Researcher: How does a binder grip a surface where charged side chains, which favor water, lie among hydrophobic groups and exposed backbone? The target is an AtuA-like ferredoxin-fold domain-containing protein from Actinomycetes, and the binder is a nanobody.

Target sequence: MTTIDELASVRTGDKGDTLILGVIAHDQAAYDLLDQELSIDRVADHFGLDLQAVRRSDLPTLKSFSFVLSGLLGGGVTGSPNLDGHGKTMSYHLLTLEI

Starting nanobody: QLQLVESGGGLVQAGGSLRLSCTASGRMNAAGWFRQGPGKEREFVARIGRYTLFAYYADSVKGRFTISRDNAKNTLYLQMNSLKSEDTAVYYCAAARYGFTDEEEAYGSWGKGTRVTVSS

A model of the two together, with the target as the first chain:
């Protein structure tokens, strides 16, 4: 059992209701594992998002992925987690995902 | 607000089987079953993801219970085999508000429960 925190650092950005996560793998072995395991299906389940709201872009030369999570910050009236709205807490939620 | 309606509870002899169903008024994200036995706190039983369909179980039910779902029908199932007297409880269907966890507070929609009684 491995959490994302053990494999990568996560950077956050946001625009409106959208959370943007940069996932920077610690090394090539971590990148290869995340490439296989950190699917949009898994991220959608983790955050409770519609699959169509999750996009992943691969940046292999940087051993990184970019996730765009549409509507997460503004999904808002439906009982989103009590987060600071800047996405920092949401990046910690991703760091606890087990693969 | 999702409305969740459980069915399939009843009286069954130890060693027997029951299948619970939970029909939701709309789509569910992660979903699960909890139960509350007589004089006990409500406890996690099983959960399943919407897209991955990964299933996770409490240790007390592993190998005996199987959770599944039919997303087209907005329905969640719990197949309970090899039932024991300690499985006697009210079983609750729940849909996650956020996350994919066995923590009760992550579940924002709940059914009223269906009673399962396992006689010796």
């Amino acid at each position: 059992m491995t959490t994302i925190d053990e494999l990568a650092s996560v950077r956050t950005g946001d625009k409106g209701d959208t959370l943007i996560l940069g996932v920077i793998a610690h090394d090539q072995a971590a990148y290869d594992l995340l490439d296989q395991e950190l699917s949009i299906d898994r991220v959608a389940d983790h955050f409770g998002l519609d699959l169509q709201a999750v996009r992943r872009s691969d940046l292999p030369t940087l051993k990184s992925f970019s996730f765009v999570l549409s509507g997460l910050l503004g999904g808002g009236v439906t009982g989103s987690p009590n987060l600071d709205g800047h996405g920092k807490t949401m990046s910690y939620h991703l760091l606890t995902l087990e693969i | 607000q999702l409305q969740l309606v459980e069915s399939g509870g009843g009286l069954v002899q130890a060693g027997g089987s029951l299948r619970l169903s939970c029909t939701a008024s709309g789509r569910m994200n992660a979903a699960g079953w909890f139960r509350q036995g007589p004089g006990k706190e409500r406890e996690f039983v099983a959960r399943i993801g919407r897209y991955t369909l990964f299933a996770y179980y409490a240790d007390s039910v592993k190998g005996r219970f199987t959770i599944s779902r039919d997303n087209a029908k907005n329905t969640l199932y719990l197949q309970m085999n090899s039932l024991k007297s300690e499985d006697t409880a009210v079983y609750y269907c729940a849909a996650a508000r956020y996350g994919f966890t066995d923590e009760e507070e992550a579940y924002g929609s709940w059914g009223k429960g269906t009673r399962v009684t396992v006689s010796s």

Modeller: It has to replace the hydrogen bonds to water that it breaks, while fitting the surface closely. All structures and outcomes here are computed, not measured. Numbering is sequential along each chain and follows no antibody scheme.

Researcher: Binder Thr52 rests against target Asp41 and Arg42, and hydrogen-bonds to Asp45 through both backbone and side chain. Is the Thr52Tyr variant going to bind worse?

Modeller: Yes, it is predicted to be far worse. No reliable pose emerges. The ring probably cannot fit, or place its hydroxyl where threonine does.

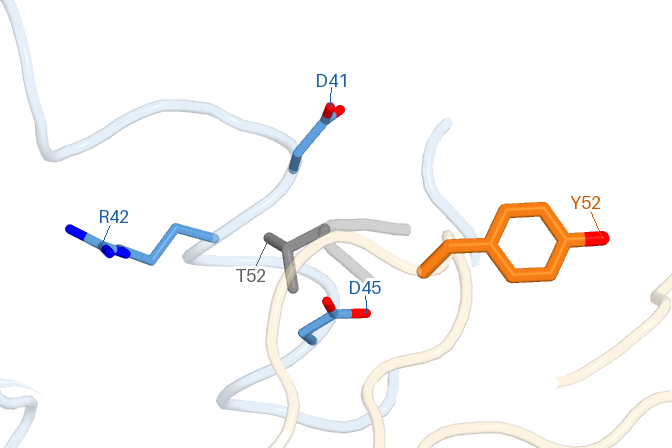
Thr52Tyr laid onto the earlier pose, with the old side chain gray, the new one orange, and target Asp41, Arg42 and Asp45 blue. The close-ups each come from a single predicted structure, whose polar contacts are dashed; the text counts only contacts that most of the models share.

Researcher: Binder Arg97 only grazes target Gly79. What does Arg97Ser do to binding?

Modeller: Essentially nothing, by prediction. Serine makes no lasting contact, and arginine apparently contributes little. The starting design stays.

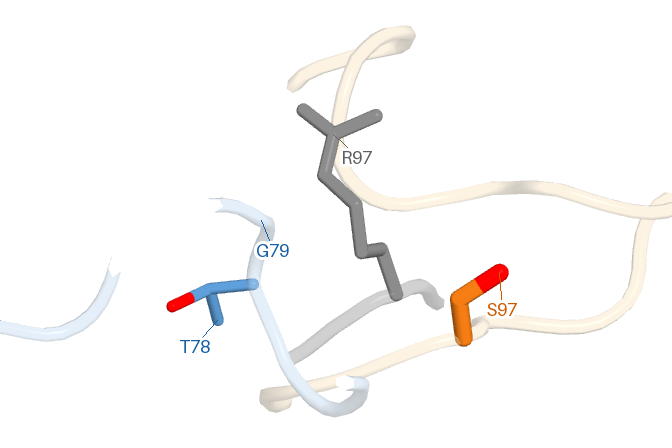
Arg97Ser near target Thr78 and Gly79.

Researcher: Binder Arg27 forms a salt bridge with target Asp50, while binder Gly49 and Tyr98 brush target Asp45 and Pro81, respectively. How would Arg27Asn/Gly49Arg/Tyr98Lys fare?

Modeller: Likely far worse than the start, with no dependable pose. Losing the salt bridge or crowding the glycine's site could be responsible, but the changes cannot be separated.

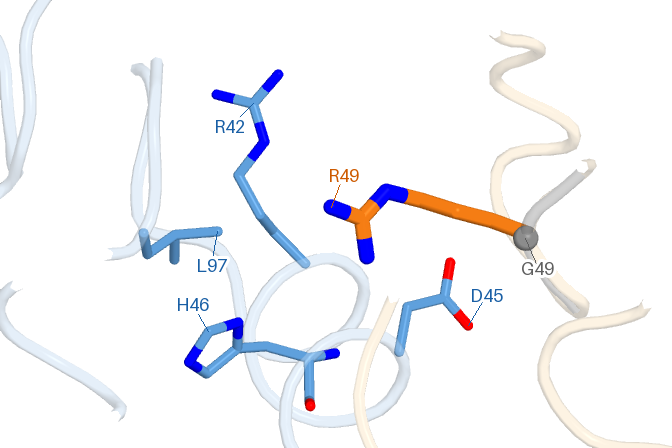
Gly49Arg laid onto the earlier pose, with target Arg42, Asp45, His46 and Leu97.

Researcher: Binder Phe100 lightly contacts target Asp45 and His46. Is Phe100His deleterious?

Modeller: Yes, predicted binding declines, and the placement becomes uncertain. Such faint starting contacts do not explain why.

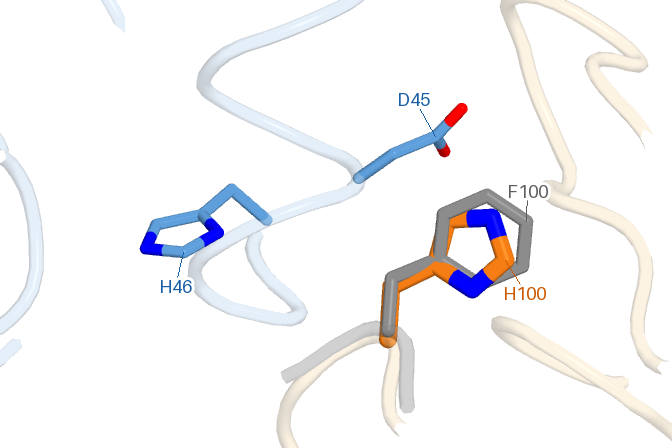
Phe100His near target Asp45 and His46.

Researcher: Binder Asn29 lies against target Gly48 and hydrogen-bonds to its backbone. Should we expect Asn29His to improve the binder?

Modeller: Yes, improvement is expected. Histidine keeps those contacts and also reaches target Leu49 and Asp50, so its ring may help by covering more of this loop. The change carries forward.

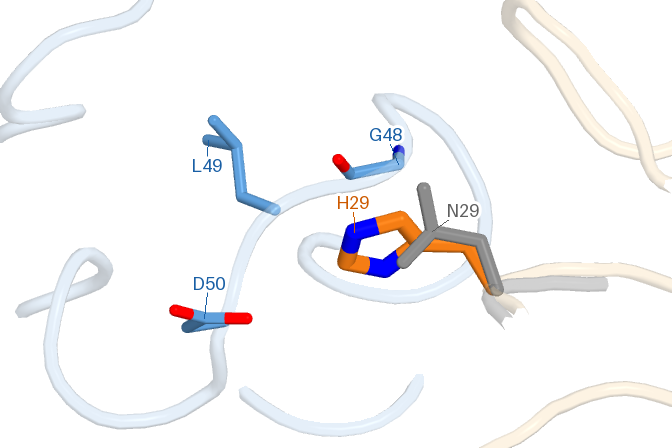
Asn29His with target Gly48, Leu49 and Asp50.

Researcher: Binder Ala30 has no stable contact, Tyr98 now lies against target Pro81 and Asn82, and binder Phe100 skims target Asp45 and His46. Will Ala30Thr/Tyr98Ile/Phe100Pro bind worse?

Modeller: No, it is predicted to bind better, and becomes the best design so far. The pose shifts. Thr30 hydrogen-bonds to the backbone of target Asp45, Ile98 meets target Leu49 and Leu72, and Pro100 meets target Met90 and His93. Binder Tyr56, Gly99 and Thr101 gain hydrogen bonds to the target backbone at Glu98, Phe47 and Asp45, respectively, while binder His29 loses its bond to target Gly48. Nonpolar packing and backbone bonding plausibly work together, though this variant singles out no one change.

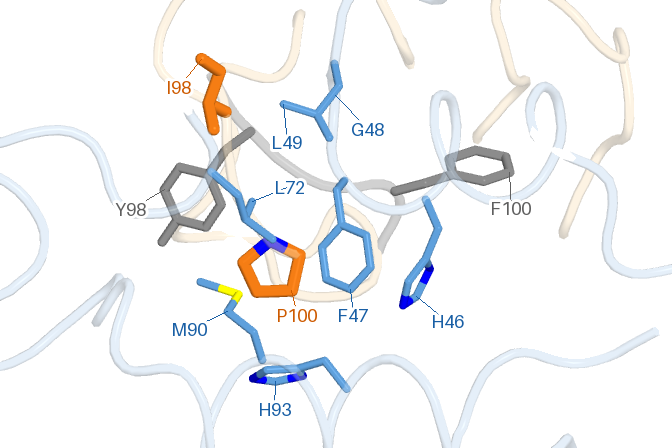
Tyr98Ile/Phe100Pro, with the old binder laid onto the new pose, near target Leu49, Leu72, Met90 and His93.

Researcher: Given that bond from binder Thr30 to the target Asp45 backbone, how would the reversal Thr30Ala fare?

Modeller: Likely far worse than the best design so far. Alanine holds no steady contact, which suggests that threonine's hydroxyl matters in this pose.

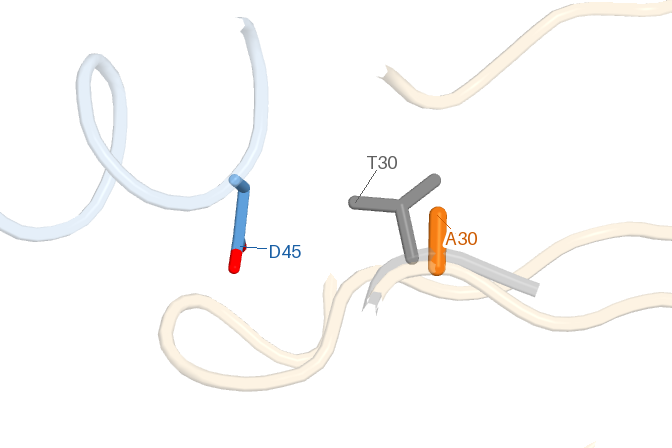
Thr30Ala beside target Asp45.

Researcher: Is Thr30Tyr, which replaces the same bonding side chain, deleterious?

Modeller: Yes, severely so in the prediction, and no pose is convincing. Tyrosine has a hydroxyl, but probably carries it too far out on too bulky a ring.

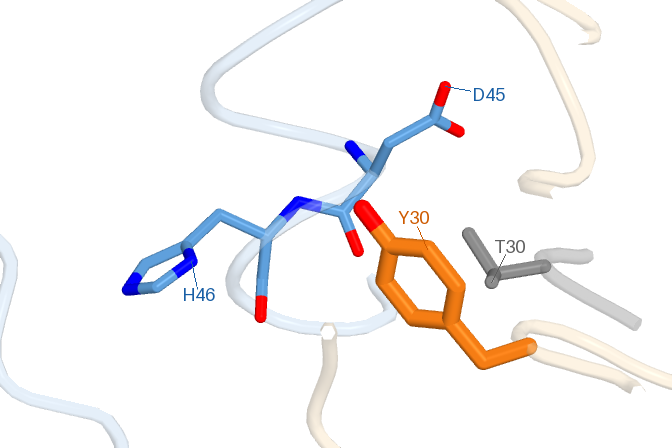
Thr30Tyr near target Asp45 and His46.

Researcher: Binder Tyr51 lies across target Asp41, Ala44, Asp45, Asp50 and Leu51. Its backbone bonds to Asp45 and its hydroxyl to the Leu51 backbone. Should we expect improvement from Tyr51Phe?

Modeller: No, expect a steep decline, with no trustworthy pose. Only the hydroxyl is removed, so its hydrogen bond appears to be an anchor.

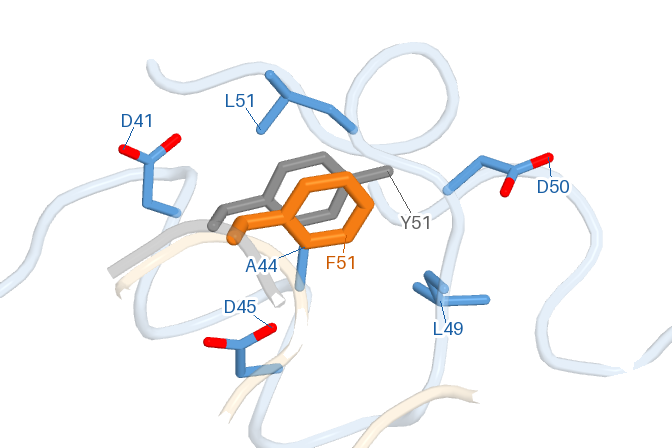
Tyr51Phe among target Asp41, Ala44, Asp45, Asp50 and Leu51.

Researcher: Binder Glu103 leans on target His93. Is Glu103Ser going to bind worse?

Modeller: No, modelled binding is better, and the change is kept. Serine hardly reaches His93, but binder Asp102 gains a hydrogen bond to it. A smaller, uncharged neighbor may let that aspartate settle into place.

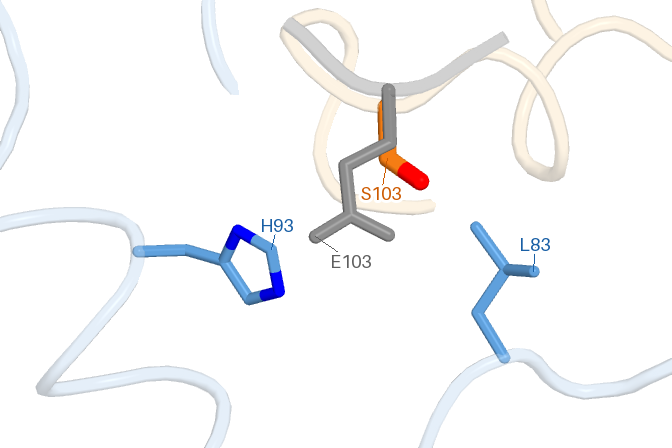
Glu103Ser near target Leu83 and His93.

Researcher: Binder Thr52 still touches target Asp41 and Arg42 and bonds to Asp45. What does Thr52Ser do to binding?

Modeller: It greatly impairs predicted binding and leaves the pose unresolved. Serine retains a hydroxyl, so threonine's methyl probably supplies packing or orients the bond. With tyrosine also losing, the fit looks exacting.

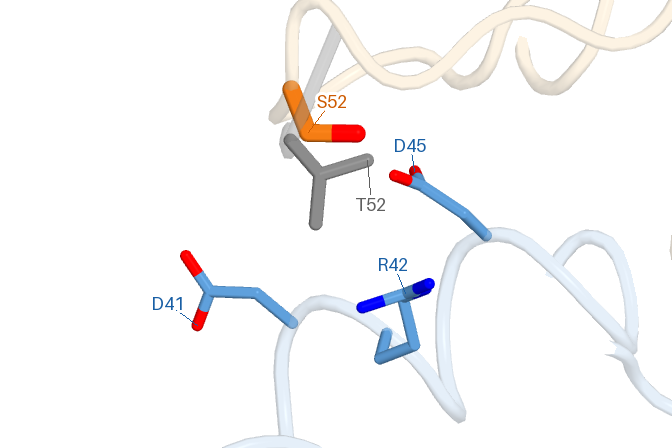
Thr52Ser laid onto the earlier pose, with target Asp41, Arg42 and Asp45.

Researcher: Binder His29 now covers target Gly48, Leu49 and Asp50, bonding to the last. Binder Ile98 touches target Leu49 and Leu72, and binder Pro100 touches target Phe47, Met90 and His93. How would His29Asn/Ile98Phe/Pro100Phe fare?

Modeller: Likely worse than the best design so far. Phe98 adds target Phe47, Leu83 and Met90, but Asn29 keeps only target Leu49, and Phe100 only target His93. Binder Phe54 leaves target Met1, and binder Tyr56 and Thr101 lose their bonds to target Glu98 and Asp45. Broader packing at one position apparently fails to offset these losses, though no single change can be blamed.

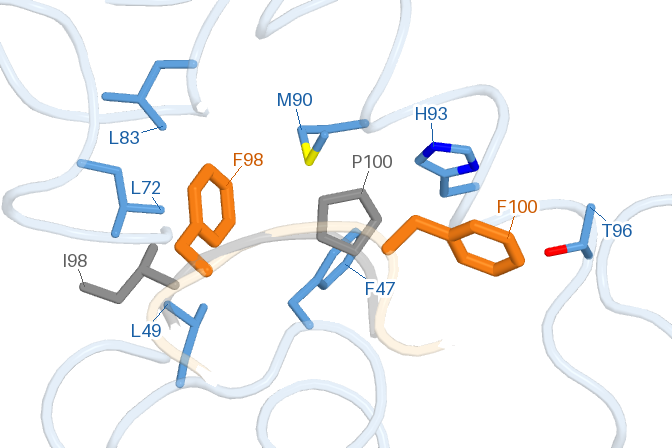
Ile98Phe/Pro100Phe with target Phe47, Leu49, Leu72, Leu83, Met90 and His93.

Researcher: Binder Arg50 hydrogen-bonds through its backbone to target Asp45. Is Arg50Tyr deleterious?

Modeller: No, it is predicted to be advantageous, and carries forward. The backbone bond persists, while binder His29 loses its bond and packing with target Asp50. The contacts do not explain the gain.

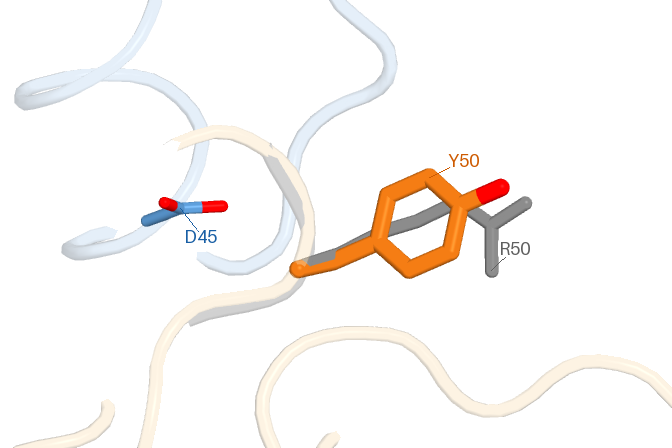
Arg50Tyr beside target Asp45.

Researcher: Binder Thr30 still bonds to the target Asp45 backbone. If we introduced Thr30Asn, should we expect improvement?

Modeller: No, expect a large decline. Asparagine keeps the bond and presses against Asp45, but binder Phe54 loses target Met1, and binder Tyr56 loses its packing against target Leu97 and its bond to target Glu98. The bond alone seems insufficient without threonine's compact, branched shape.

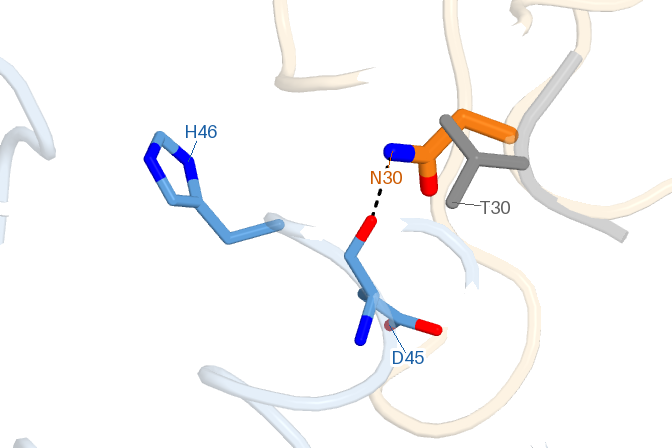
Thr30Asn near target Asp45 and His46.

Researcher: Binder Tyr51 retains its broad packing and its bonds to target Asp45 and Leu51. In this newer design, will Tyr51Phe bind worse?

Modeller: Yes, far worse by prediction, again without a settled pose. The intervening improvements do not seem to compensate for the missing hydroxyl.

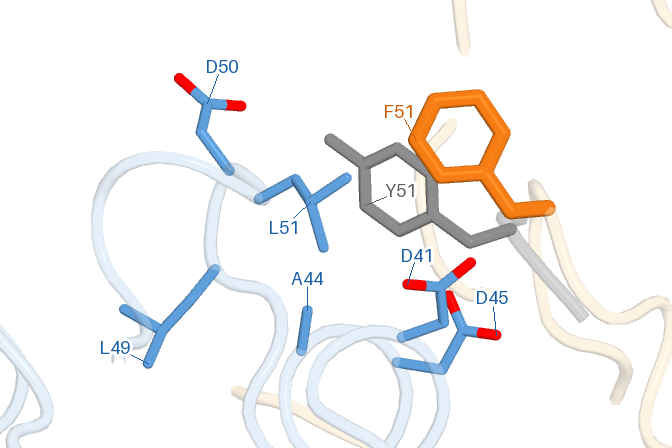
Tyr51Phe laid onto the earlier pose, with target Asp41, Ala44, Asp45, Asp50 and Leu51.

Researcher: Binder His29 now rests on target Gly48 and Leu49, bonding to the latter's backbone. What is the effect of His29Tyr on binding?

Modeller: A large computed loss. Tyrosine touches both residues and target Asp50, trading the Leu49 bond for bonds to the side chain and backbone of Asp50. These richer contacts do not account for the decline.

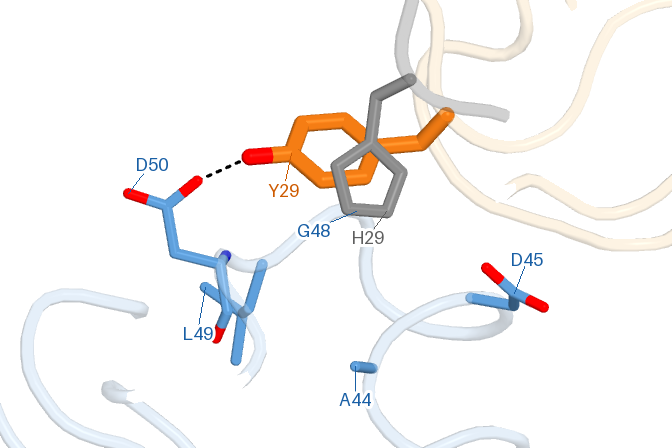
His29Tyr with target Gly48, Leu49 and Asp50.

Researcher: Binder Phe54 sits against target Met1 and Arg42. How would Phe54Leu fare?

Modeller: Likely far worse than the best design so far. Leucine scarcely reaches Arg42, and the pose moves. Binder Ile98 gains target Phe47, Met90 and His93, but binder His29 loses its bond to target Leu49, and binder Tyr56 loses its packing against target Leu97 and its bond to target Glu98. The flat aromatic ring may brace this edge of the interface.

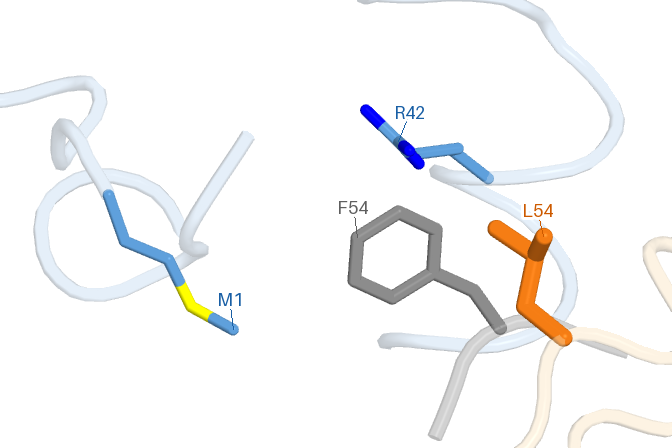
Phe54Leu near target Met1 and Arg42.

Researcher: Which design is best overall?

Modeller: The one carrying Asn29His/Ala30Thr/Arg50Tyr/Tyr98Ile/Phe100Pro/Glu103Ser. It is predicted to bind far better than the start, with a confidently modelled interface.

Final sequence: QLQLVESGGGLVQAGGSLRLSCTASGRMHTAGWFRQGPGKEREFVARIGYYTLFAYYADSVKGRFTISRDNAKNTLYLQMNSLKSEDTAVYYCAAARIGPTDSEEAYGSWGKGTRVTVSS

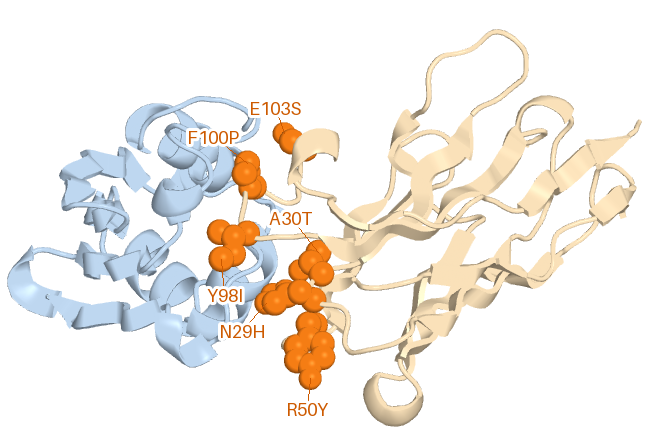
The final complex, with the target pale blue, the binder pale orange, and side chains that differ from the start as orange spheres.

Researcher: What does this target want from a binder?

Modeller: The predictions favor closely fitted hydrogen bonds around target Asp45 and the nearby backbone. On the binder, that means threonine at 30 and 52 and tyrosine at 51, supported by Gly99 and Thr101 pairing with the target backbone.

Around that core, they favor a binder with histidine at 29, an aromatic ring at 54 and, for unclear reasons, tyrosine at 50. Nonpolar Ile98 and Pro100, favored as part of a combination, cover target Phe47, Leu49, Leu72 and Met90. A small serine at binder 103 accompanies the bond from Asp102 to target His93, and binder Arg27 keeps its salt bridge to target Asp50, though its own value is untested.

The predictions argue against resizing either threonine, removing the Tyr51 hydroxyl, enlarging His29 to tyrosine or trading Phe54 for leucine. They also caution against judging a change by its added contacts, since several variants gain contacts and still fare worse.